A Minibinder Against a DUF86 Domain-Containing Protein

Let's begin with the surface our binder covers. It is a mostly helical patch on a DUF86 domain-containing protein from the Terrabacteria group. A glycine lies among isoleucines and a leucine, with an arginine nearby. Beyond them are a loop bearing histidines and a tyrosine, and a spread of acidic side chains.

Here is the target: MTSPETSPRLASIFDDIDDAADAGAELIGRGREAWDDDRLLRLAGEAVIGRIADAANRLPDSVKEVIPDVPWDDIRGIRILVDHIYHRIDYDELRETLDTDVPHLRERLRAWRSR

And here is the starting minibinder, 94 residues long: DIEAIKKVLDSLDEENIEKLTSSEIIRHMNILFAFIDYAIYLKKRAEYGGDDTLADELDELIEKLEDKAEKYLSAFREYRREYRRRRERDERRR

Predicted starting complex, target first:
């Protein structure tokens, strides 16, 4: 039984965010020492953030309006955190985003989807 | 054109960064990044054309654009820290 308000395209966007959030949790789960010592983990974190930001940008405004607890403007802008061409990337901020903000987003989206 | 770059530098108001919404901060940063790209493009054209004076002037403008973008990035980071603190307080009250 499918919800009449969940289209295949919308479900695909939510699945993209959820999959990226899983990758982020795996990176965080390897611990702070691994994050600090392994440049490839930090590069993977940049990619995760980019995928979440891009997927959030594909969500219709009508969906964002019914999930007001999520700070959609901040999520739309988090790609700025990883644009190293114009500034040094703050990997402490990136790690905090993956550790707290991304799980919060996933929790809010999963709660909304199960209603 | 180099005058457009100078106009952007003068027009984005650093004095009121702390009063901007997150959306305004993001918009200003995207404008700055676009003009950094443009200034780099103009610098490469000046170097190819042998105009070292213009290339040097563009280097100075690129640095100023980057410095201003960093101030907006710092403001964006502070907004995010405050959002996290509010979220944590709200969760404790439940």
């Amino acid at each position: 039984m499918t919800s009449p308000e969940t289209s295949p395209r919308l479900a695909s966007i939510f699945d993209d965010i959820d999959d990226a959030a899983d990758a982020g949790a795996e990176l965080i789960g390897r611990g702070r020492e691994a994050w600090d010592d392994d440049r490839l983990l930090r590069l993977a974190g940049e990619a995760v953030i980019g995928r979440i930001a891009d997927a959030a940008n594909r969500l219709p405004d009508s969906v964002k309006e019914v999930i007001p607890d999520v700070p959609w403007d901040d999520i739309r802008g988090i790609r700025i955190l990883v644009d190293h061409i114009y500034h040094r990337i703050d990997y402490d901020e990136l790690r905090e985003t993956l550790d707290t903000d991304v799980p919060h987003l996933r929790e809010r989206l999963r709660a909304w989807r199960s209603r | 054109d180099i005058e457009a770059i100078k106009k952007v530098l003068d027009s984005l108001d650093e004095e009121n960064i702390e009063k901007l919404t997150s959306s305004e901060i993001i918009r200003h940063m995207n404008i700055l990044f676009a003009f950094i790209d443009y200034a780099i493009y103009l610098k490469k054209r000046a170097e190819y054309g042998g105009d070292d004076t213009l290339a040097d002037e563009l280097d100075e403008l690129i640095e100023k654009l980057e410095d201003k973008a960093e101030k907006y990035l710092s403001a964006f980071r502070e907004y995010r820290r405050e959002y996290r603190r509010r979220r944590e307080r709200d969760e404790r009250r439940r």

The binder meets this surface with its second and third helices. Every structure and every change in binding I describe is computed, not measured. Each design mutates the best one so far, which I'll call the template. I'll always say when a residue is the target's; all others, including the mutations, are the binder's.

Design 1. We start with S22L+L73V. Ser22, in helix 2, hydrogen-bonds to target Asp73, and Leu73, in helix 3, rests against target His87. Honestly, this mutant looks like an improvement in the prediction, and it becomes the template. Leu22 now lies against target Asp73, and Val73 meets target Leu81. Added nonpolar contact may be the reason, but we can't divide the credit.

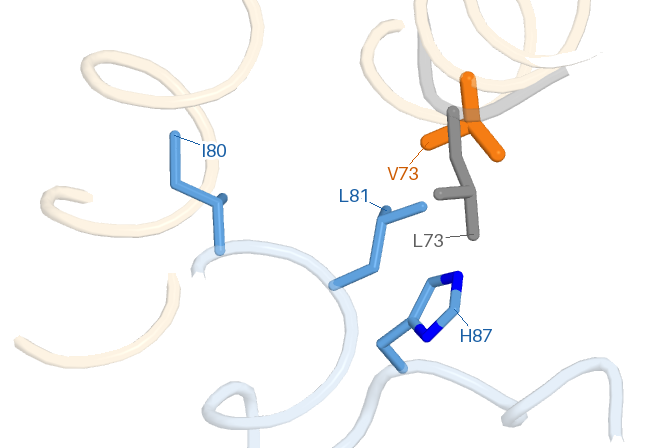
L73V is shown with the old side chain in gray, the new one in orange, and target Ile80, Leu81 and His87 in blue. Here and below, any dashes link polar atoms that lie close in one sampled model; a bond that most other predictions lack is treated as absent in the text.

Design 2. Next comes F33Q+R84W. Phe33, in helix 2, sits among target Ile80, Leu81, His84 and His87, while Arg84, in helix 3, forms salt bridges with target Glu93 and Asp101. The modeled complex suggests that the pair loosens binding, so the template stays. Gln33 touches target Ile85 instead, and Trp84 hydrogen-bonds to target Asp101 and leans on target His104. That probably doesn't repay the lost aromatic packing and charge pairing.

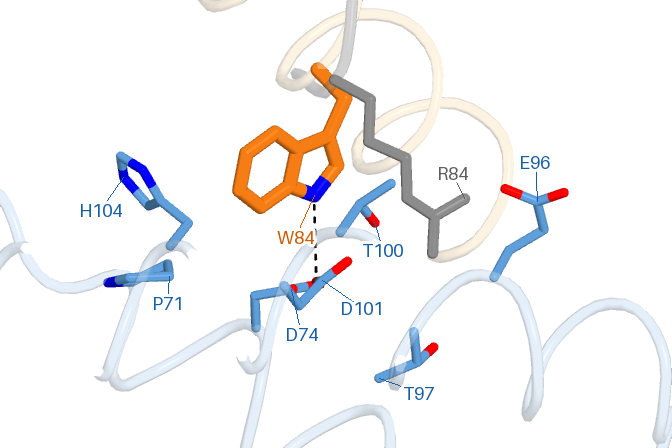
R84W is shown near target Glu96, Asp101 and His104.

Design 3. I26V trims a helix 2 side chain that touches target Asp73 and Gly77. Applied to the template, it is predicted to favor binding, and we keep it. Val26 contacts target Arg76 and Gly77. Glycine has no side chain, so a neighboring helix can come close, and the shorter valine may suit that approach better.

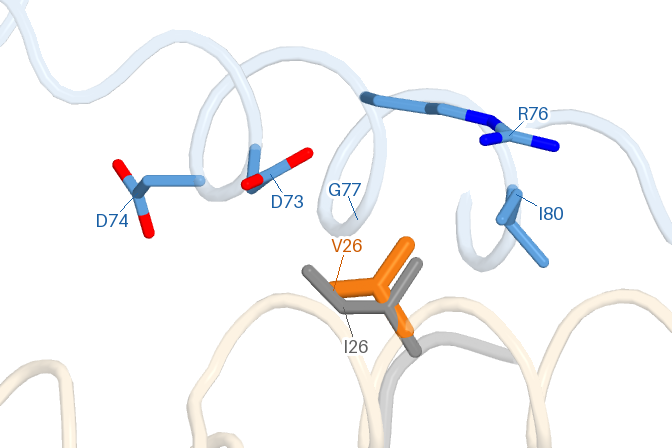
I26V is shown with target Asp73, Arg76 and Gly77.

Design 4. Now take R27D+Y83L. Arg27, in helix 2, has no lasting partner; Tyr83, in helix 3, touches target Pro71 and hydrogen-bonds to target His104. The pair is predicted to strengthen binding, and both mutations go forward. Asp27 forms a salt bridge with target Arg76, Leu83 settles against target Asp74, and Met29 picks up target Ile80. Swapping a positive charge for a negative one near an arginine makes chemical sense, though neither mutation is tested alone.

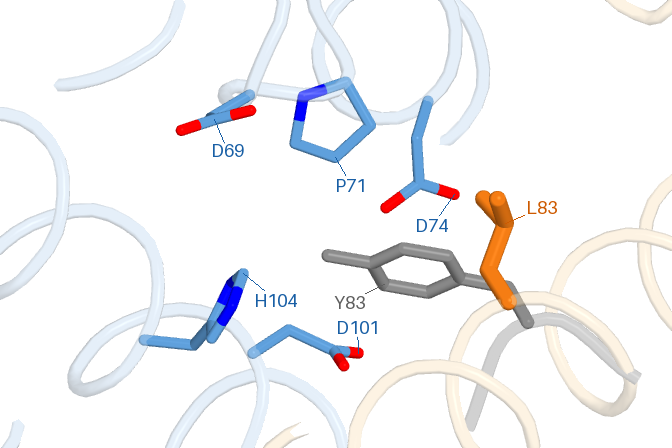
Y83L is shown with target Pro71, Asp74 and His104.

Design 5. I40F enlarges a helix 2 residue that makes no consistent contact with the target. Honestly, the prediction looks like a wash, and we keep Ile40. The new ring does reach target Tyr86, but this contact at the edge of the site apparently adds little.

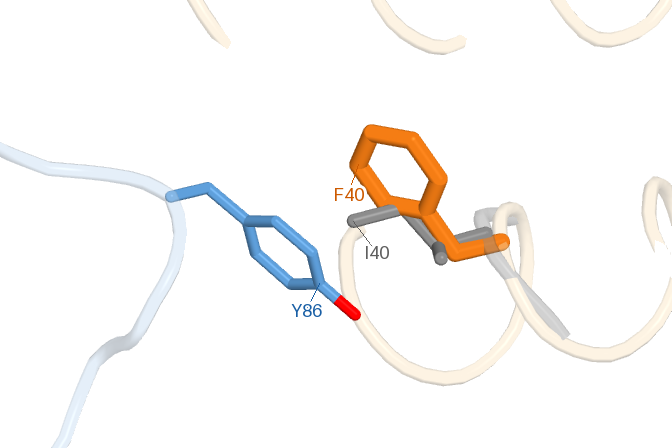
I40F is shown beside target Tyr86.

Design 6. Here we have L22A+E66A+V73N+R80H. Leu22 touches target Asp73 and Asp74; in helix 3, Glu66 touches target Tyr86, and Val73 target Leu81. Arg80, on the same helix, lies against target Ile78, hydrogen-bonds to target Thr97, and forms salt bridges with target Asp74, Glu93 and Asp101. The modeling suggests much looser binding, and the template stands. The binder can't be placed reliably, so I have no new contacts to describe. A short, mostly neutral histidine is unlikely to replace the arginine's network, but the other mutations may hurt too.

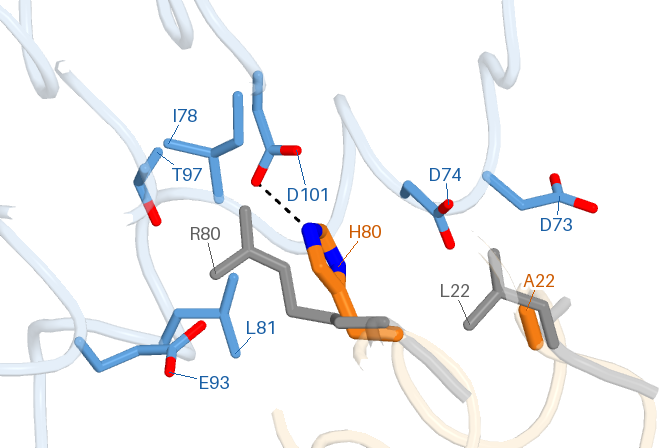
R80H and L22A are shown with target Asp73, Asp74, Glu93 and Asp101.

Design 7. F33Y adds a hydroxyl to a ring that currently touches target Ile80, Leu81, His84, Tyr86 and His87. Applied to the template, it is computed to be binding-neutral, so Phe33 remains. Tyr33 holds on to target Ile80 and His84, and a backbone hydrogen bond appears between Ser23 and target Arg76. The site seems to accept either ring.

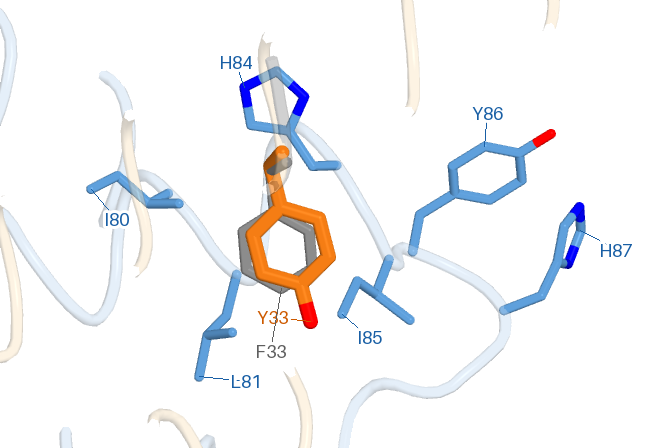
F33Y is shown among target Ile80, Leu81, His84 and Tyr86.

Design 8. R93P changes the far end of helix 3, where Arg93 has no regular partner on the target. It leaves predicted binding about the same and isn't kept. The proline finds no partner either. Proline disrupts helices, but so near the terminus there is presumably little to disrupt.

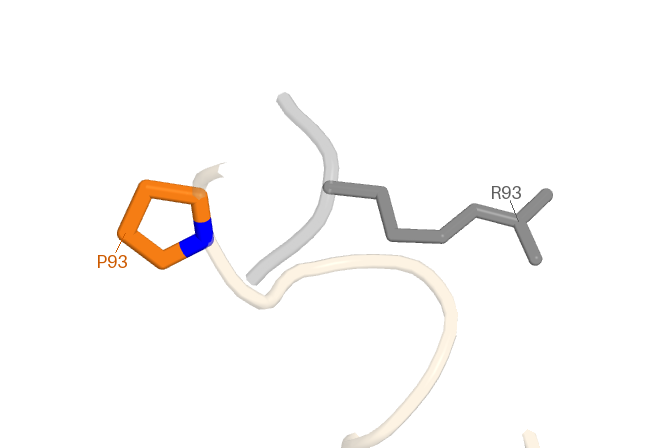
R93P is shown, with no target residue close enough to draw.

Design 9. Consider L22Y+F33Y+E66G+R77G. Leu22 touches target Asp73 and Asp74, Phe33 the patch around target Ile80, and Glu66 target Tyr86, while Arg77, in helix 3, pairs with target Asp90. Honestly, the modeled result looks like a wash, and the template is unchanged. Tyr22 gains a hydrogen bond to target Asp74 and Tyr33 one to target His87, while the glycines give up nearly all contact. Gains may be canceling losses, or these particular interactions may count for little.

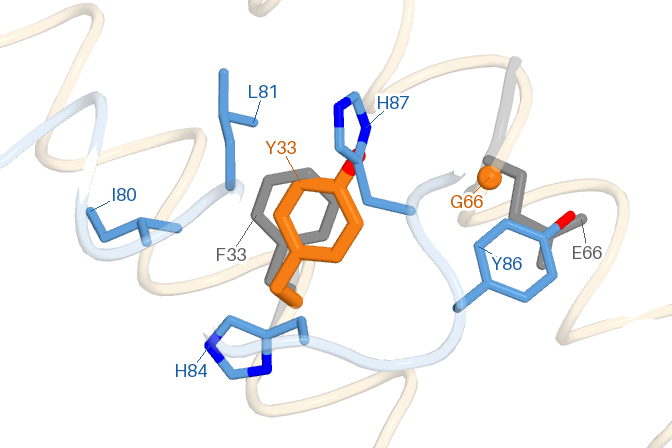
F33Y and E66G are shown with target Ile80, His84, Tyr86 and His87.

Design 10. E66V+F76L is all in helix 3. Glu66 rests on target Tyr86, and Phe76 covers target Asp74, Gly77, Ile78 and Leu81. The modeled complex suggests far looser binding, so neither is kept. Both replacements only graze the target. Since the previous design tolerates glycine at position 66, I suspect F76L: a broad ring can fill the hollow over a glycine in a way leucine may not.

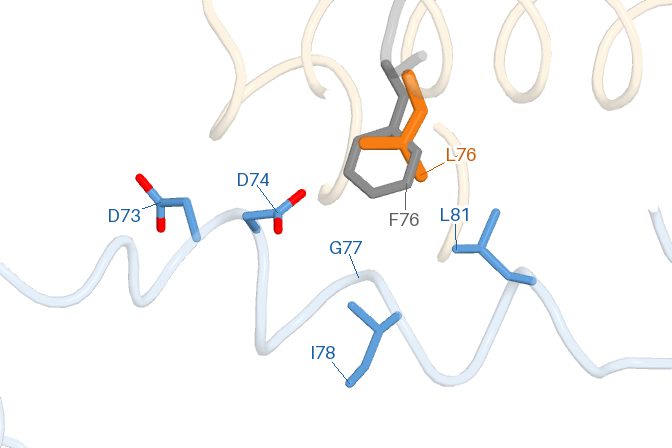
F76L is shown with target Asp74, Gly77, Ile78 and Leu81.

Design 11. Now for R80V+R87S. Arg80 bridges target Asp74, Glu93 and Asp101. Arg87, farther along helix 3, pairs with target Asp101, hydrogen-bonds to target Thr100 and touches target His104. Applied to the template, the pair is predicted to disfavor binding heavily, and we drop it. No trustworthy arrangement of the complex emerges. The likely trouble is that valine and serine have neither the reach nor the charge for this acidic patch.

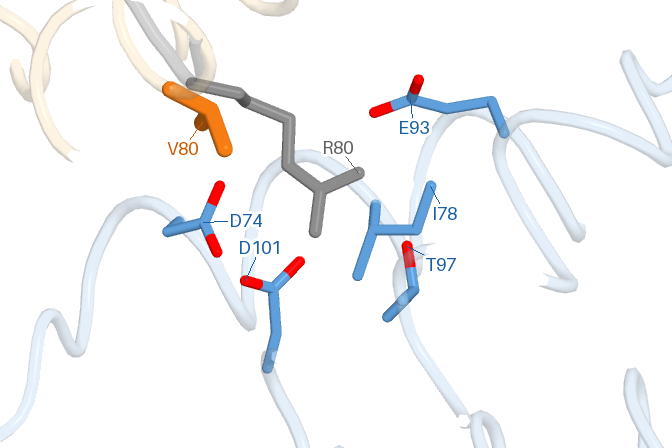
R80V, laid onto the template's pose, is shown with target Asp74, Glu93 and Asp101.

Design 12. This one is S23K+N30D+Y41F+R77Y. In helix 2, Ser23 just brushes target Asp73 and Arg76, Asn30 touches target Ile80, and Tyr41 has no stable contact. Arg77 pairs with target Asp90. Together the mutations are predicted to strengthen binding, and all enter the template. Lys23 lies against target Asp73, and Asp30 adds a salt bridge to target Arg76, while Phe41 stays out of the interface. Tyr77 spreads over target Leu81, Asp90 and Glu93, hydrogen-bonding to that aspartate's backbone. Better charge matching and broader packing could both contribute.

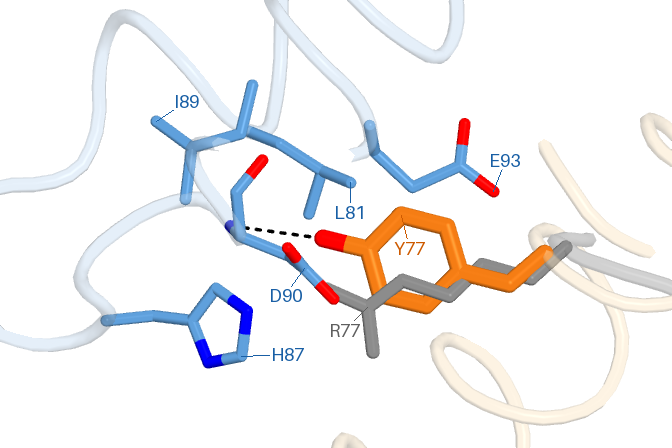
R77Y is shown with target Leu81, Asp90 and Glu93.

Design 13. With F33Y+R80Q, we alter the ring on target Ile80, Leu81 and His84, and the arginine bridging target Asp74, Glu93 and Asp101. Honestly, the prediction looks like a big step backward, and we keep the template. Tyr33 touches target Ile80, His84 and Ile85. Gln80 reaches only target Asp74, with a hydrogen bond in place of the salt bridges. F33Y alone is neutral on an earlier template, so losing Arg80 is the probable cause.

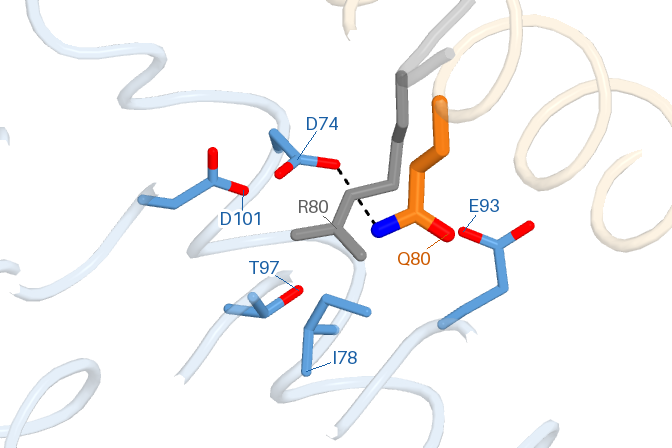
R80Q is shown with target Asp74, Glu93, Thr97 and Asp101.

Design 14. I40F+R93P combines mutations at positions where neither original residue holds on to the target. The modeled complex suggests no real change in binding, and neither is adopted. Phe40 again meets target Tyr86, apparently to little effect, and Pro93 remains unengaged.

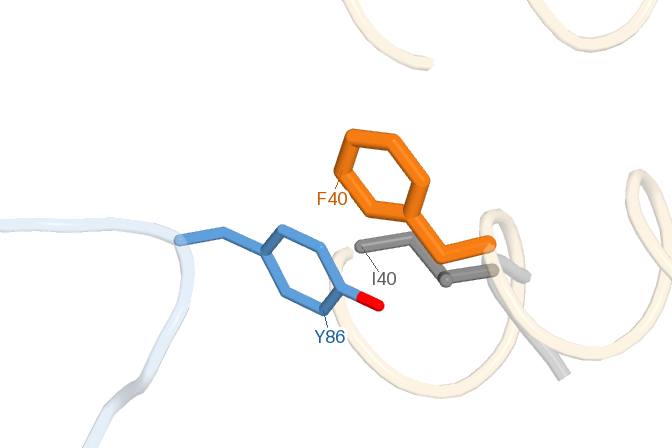
I40F is shown next to target Tyr86.

Design 15. In I40F+E88A, the second mutation is in helix 3, and Glu88, like Ile40, lacks a persistent contact. Applied to the template, the pair is predicted to be binding-neutral, so we leave it. Neither new residue engages the target, which suggests that the ring's earlier contact is marginal. Arg87 also loses its hydrogen bond to target Thr100, at no evident cost.

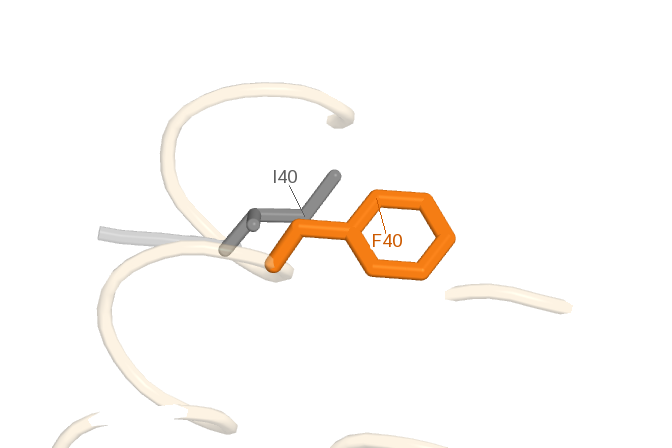
I40F is shown, with no target residue near enough to include.

Design 16. D56N+L83I changes helix 3 at Asp56, which is outside the interface, and at Leu83, which touches target Asp74. It leaves computed binding essentially unchanged, and the template stays. Asn56 finds no partner, and Ile83 only skims target Pro71 and Asp74. Close packing at position 83 may therefore be dispensable.

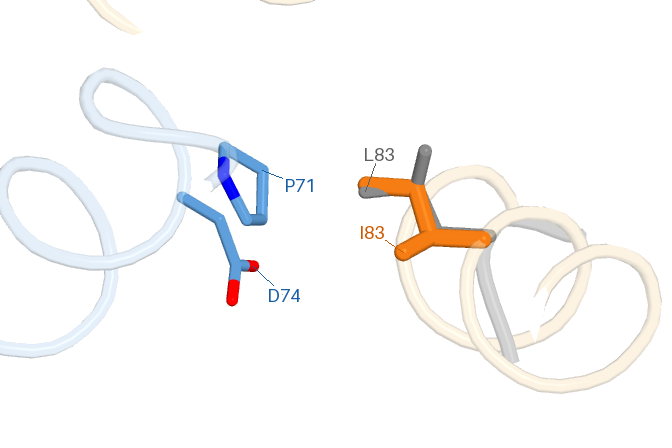
L83I is shown with target Pro71 and Asp74.

Design 17. Take D30E+I36T+F76L+R87K. Asp30 pairs with target Arg76, Ile36 now has no regular contact, Phe76 covers the hollow at target Gly77, and Arg87 engages target Thr100, Asp101 and His104. Honestly, this looks like a long step backward in predicted binding, and we discard it. Glu30 preserves the salt bridge and Thr36 stays clear, but Leu76 loses target Asp74 and Ile78, and Lys87 scarcely reaches target Asp101. A new salt bridge from Glu70 to target Arg88 evidently can't compensate. Positions 76 and 87 are my main suspects.

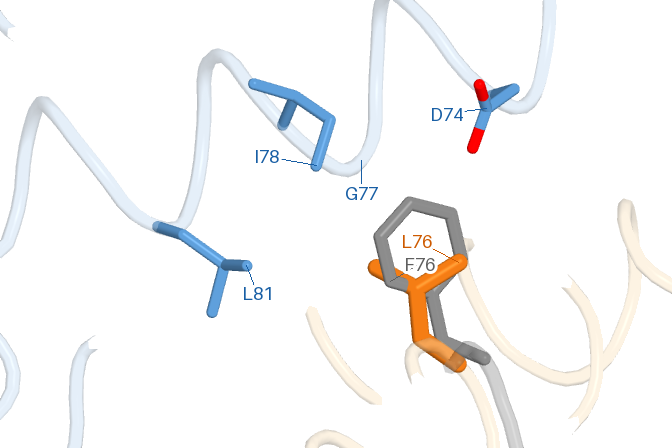
F76L is shown beside target Asp74, Gly77, Ile78 and Leu81.

Design 18. F33T+F76N puts small polar residues in place of Phe33, on target Ile80, Leu81 and His84, and Phe76, on target Asp74, Gly77, Ile78 and Leu81. The modeled complex suggests much weaker binding, so both rings stay. Thr33 hydrogen-bonds to target Tyr86 and Asn76 to the backbone of target Gly77, while Met29 slips off target Gly77 and Leu81. Polar groups can hydrogen-bond to water anyway, so the new bonds probably can't make up for the lost nonpolar burial.

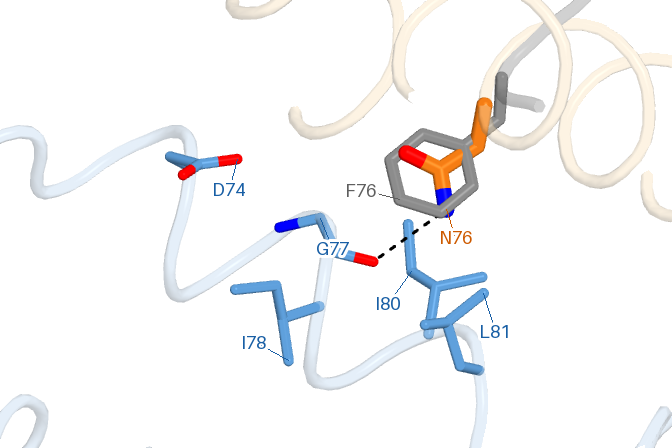
F76N is shown with target Gly77, Ile78, Ile80 and Leu81.

Design 19. G49A+D52T falls where helix 2 gives way to helix 3, and neither residue has a lasting contact with the target. Applied to the template, it is predicted to be binding-neutral and isn't carried forward. Ala49 and Thr52 are likewise away from the interface, which is presumably why.

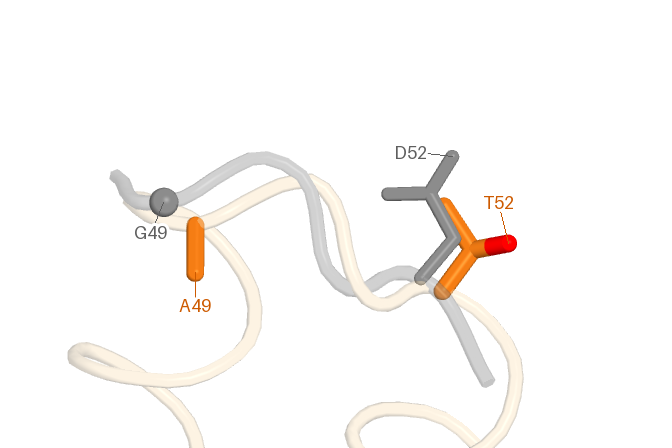
G49A and D52T are shown, with no target residue close enough to draw.

So the best overall is design 12, which carries S22L+S23K+I26V+R27D+N30D+Y41F+L73V+R77Y+Y83L. It is predicted to bind far better than the starting binder, and its interface is modeled with confidence.

Here is its sequence: DIEAIKKVLDSLDEENIEKLTLKEIVDHMDILFAFIDYAIFLKKRAEYGGDDTLADELDELIEKLEDKAEKYVSAFYEYRRELRRRRERDERRR

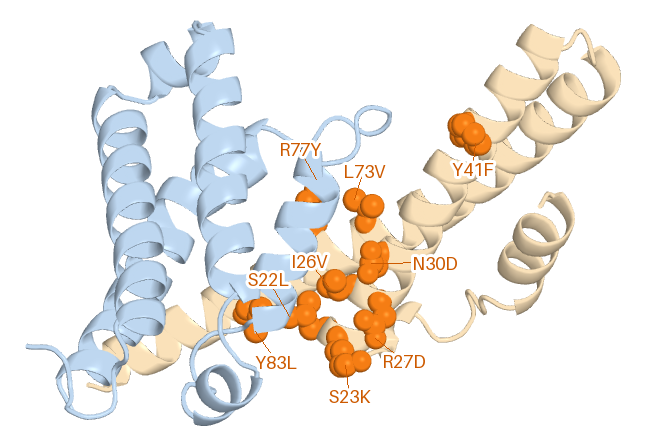
The whole final complex is shown with the target in pale blue, the binder in pale orange, and the side chains that differ from the start as orange spheres.

What does this target want, then? At the center, the predictions favor aromatic and nonpolar cover: Phe76 over target Gly77, Ile78 and Leu81, a phenylalanine or tyrosine at position 33 against target Ile80 and His84, and Met29 and Val73 alongside. At position 26 they prefer valine to isoleucine, the only gain we can assign to a single mutation.

Around that center, they favor matching charges. Arg80, Arg84 and Arg87 offer long, positive side chains to the patch formed by target Asp74, Glu93 and Asp101, with the strongest evidence for Arg80. On helix 2, Asp27 and Asp30 answer target Arg76. Those aspartates, like Leu22, Lys23, Val73, Tyr77 and Leu83, arrive in favorable combinations, so their individual worth is uncertain.

The predictions give little reason to reach for target Tyr86 from position 40, or to adjust residues away from the interface. Above all, they argue against shrinking Phe76 or replacing Arg80 with a shorter, uncharged side chain: every design with a large predicted loss does one or the other.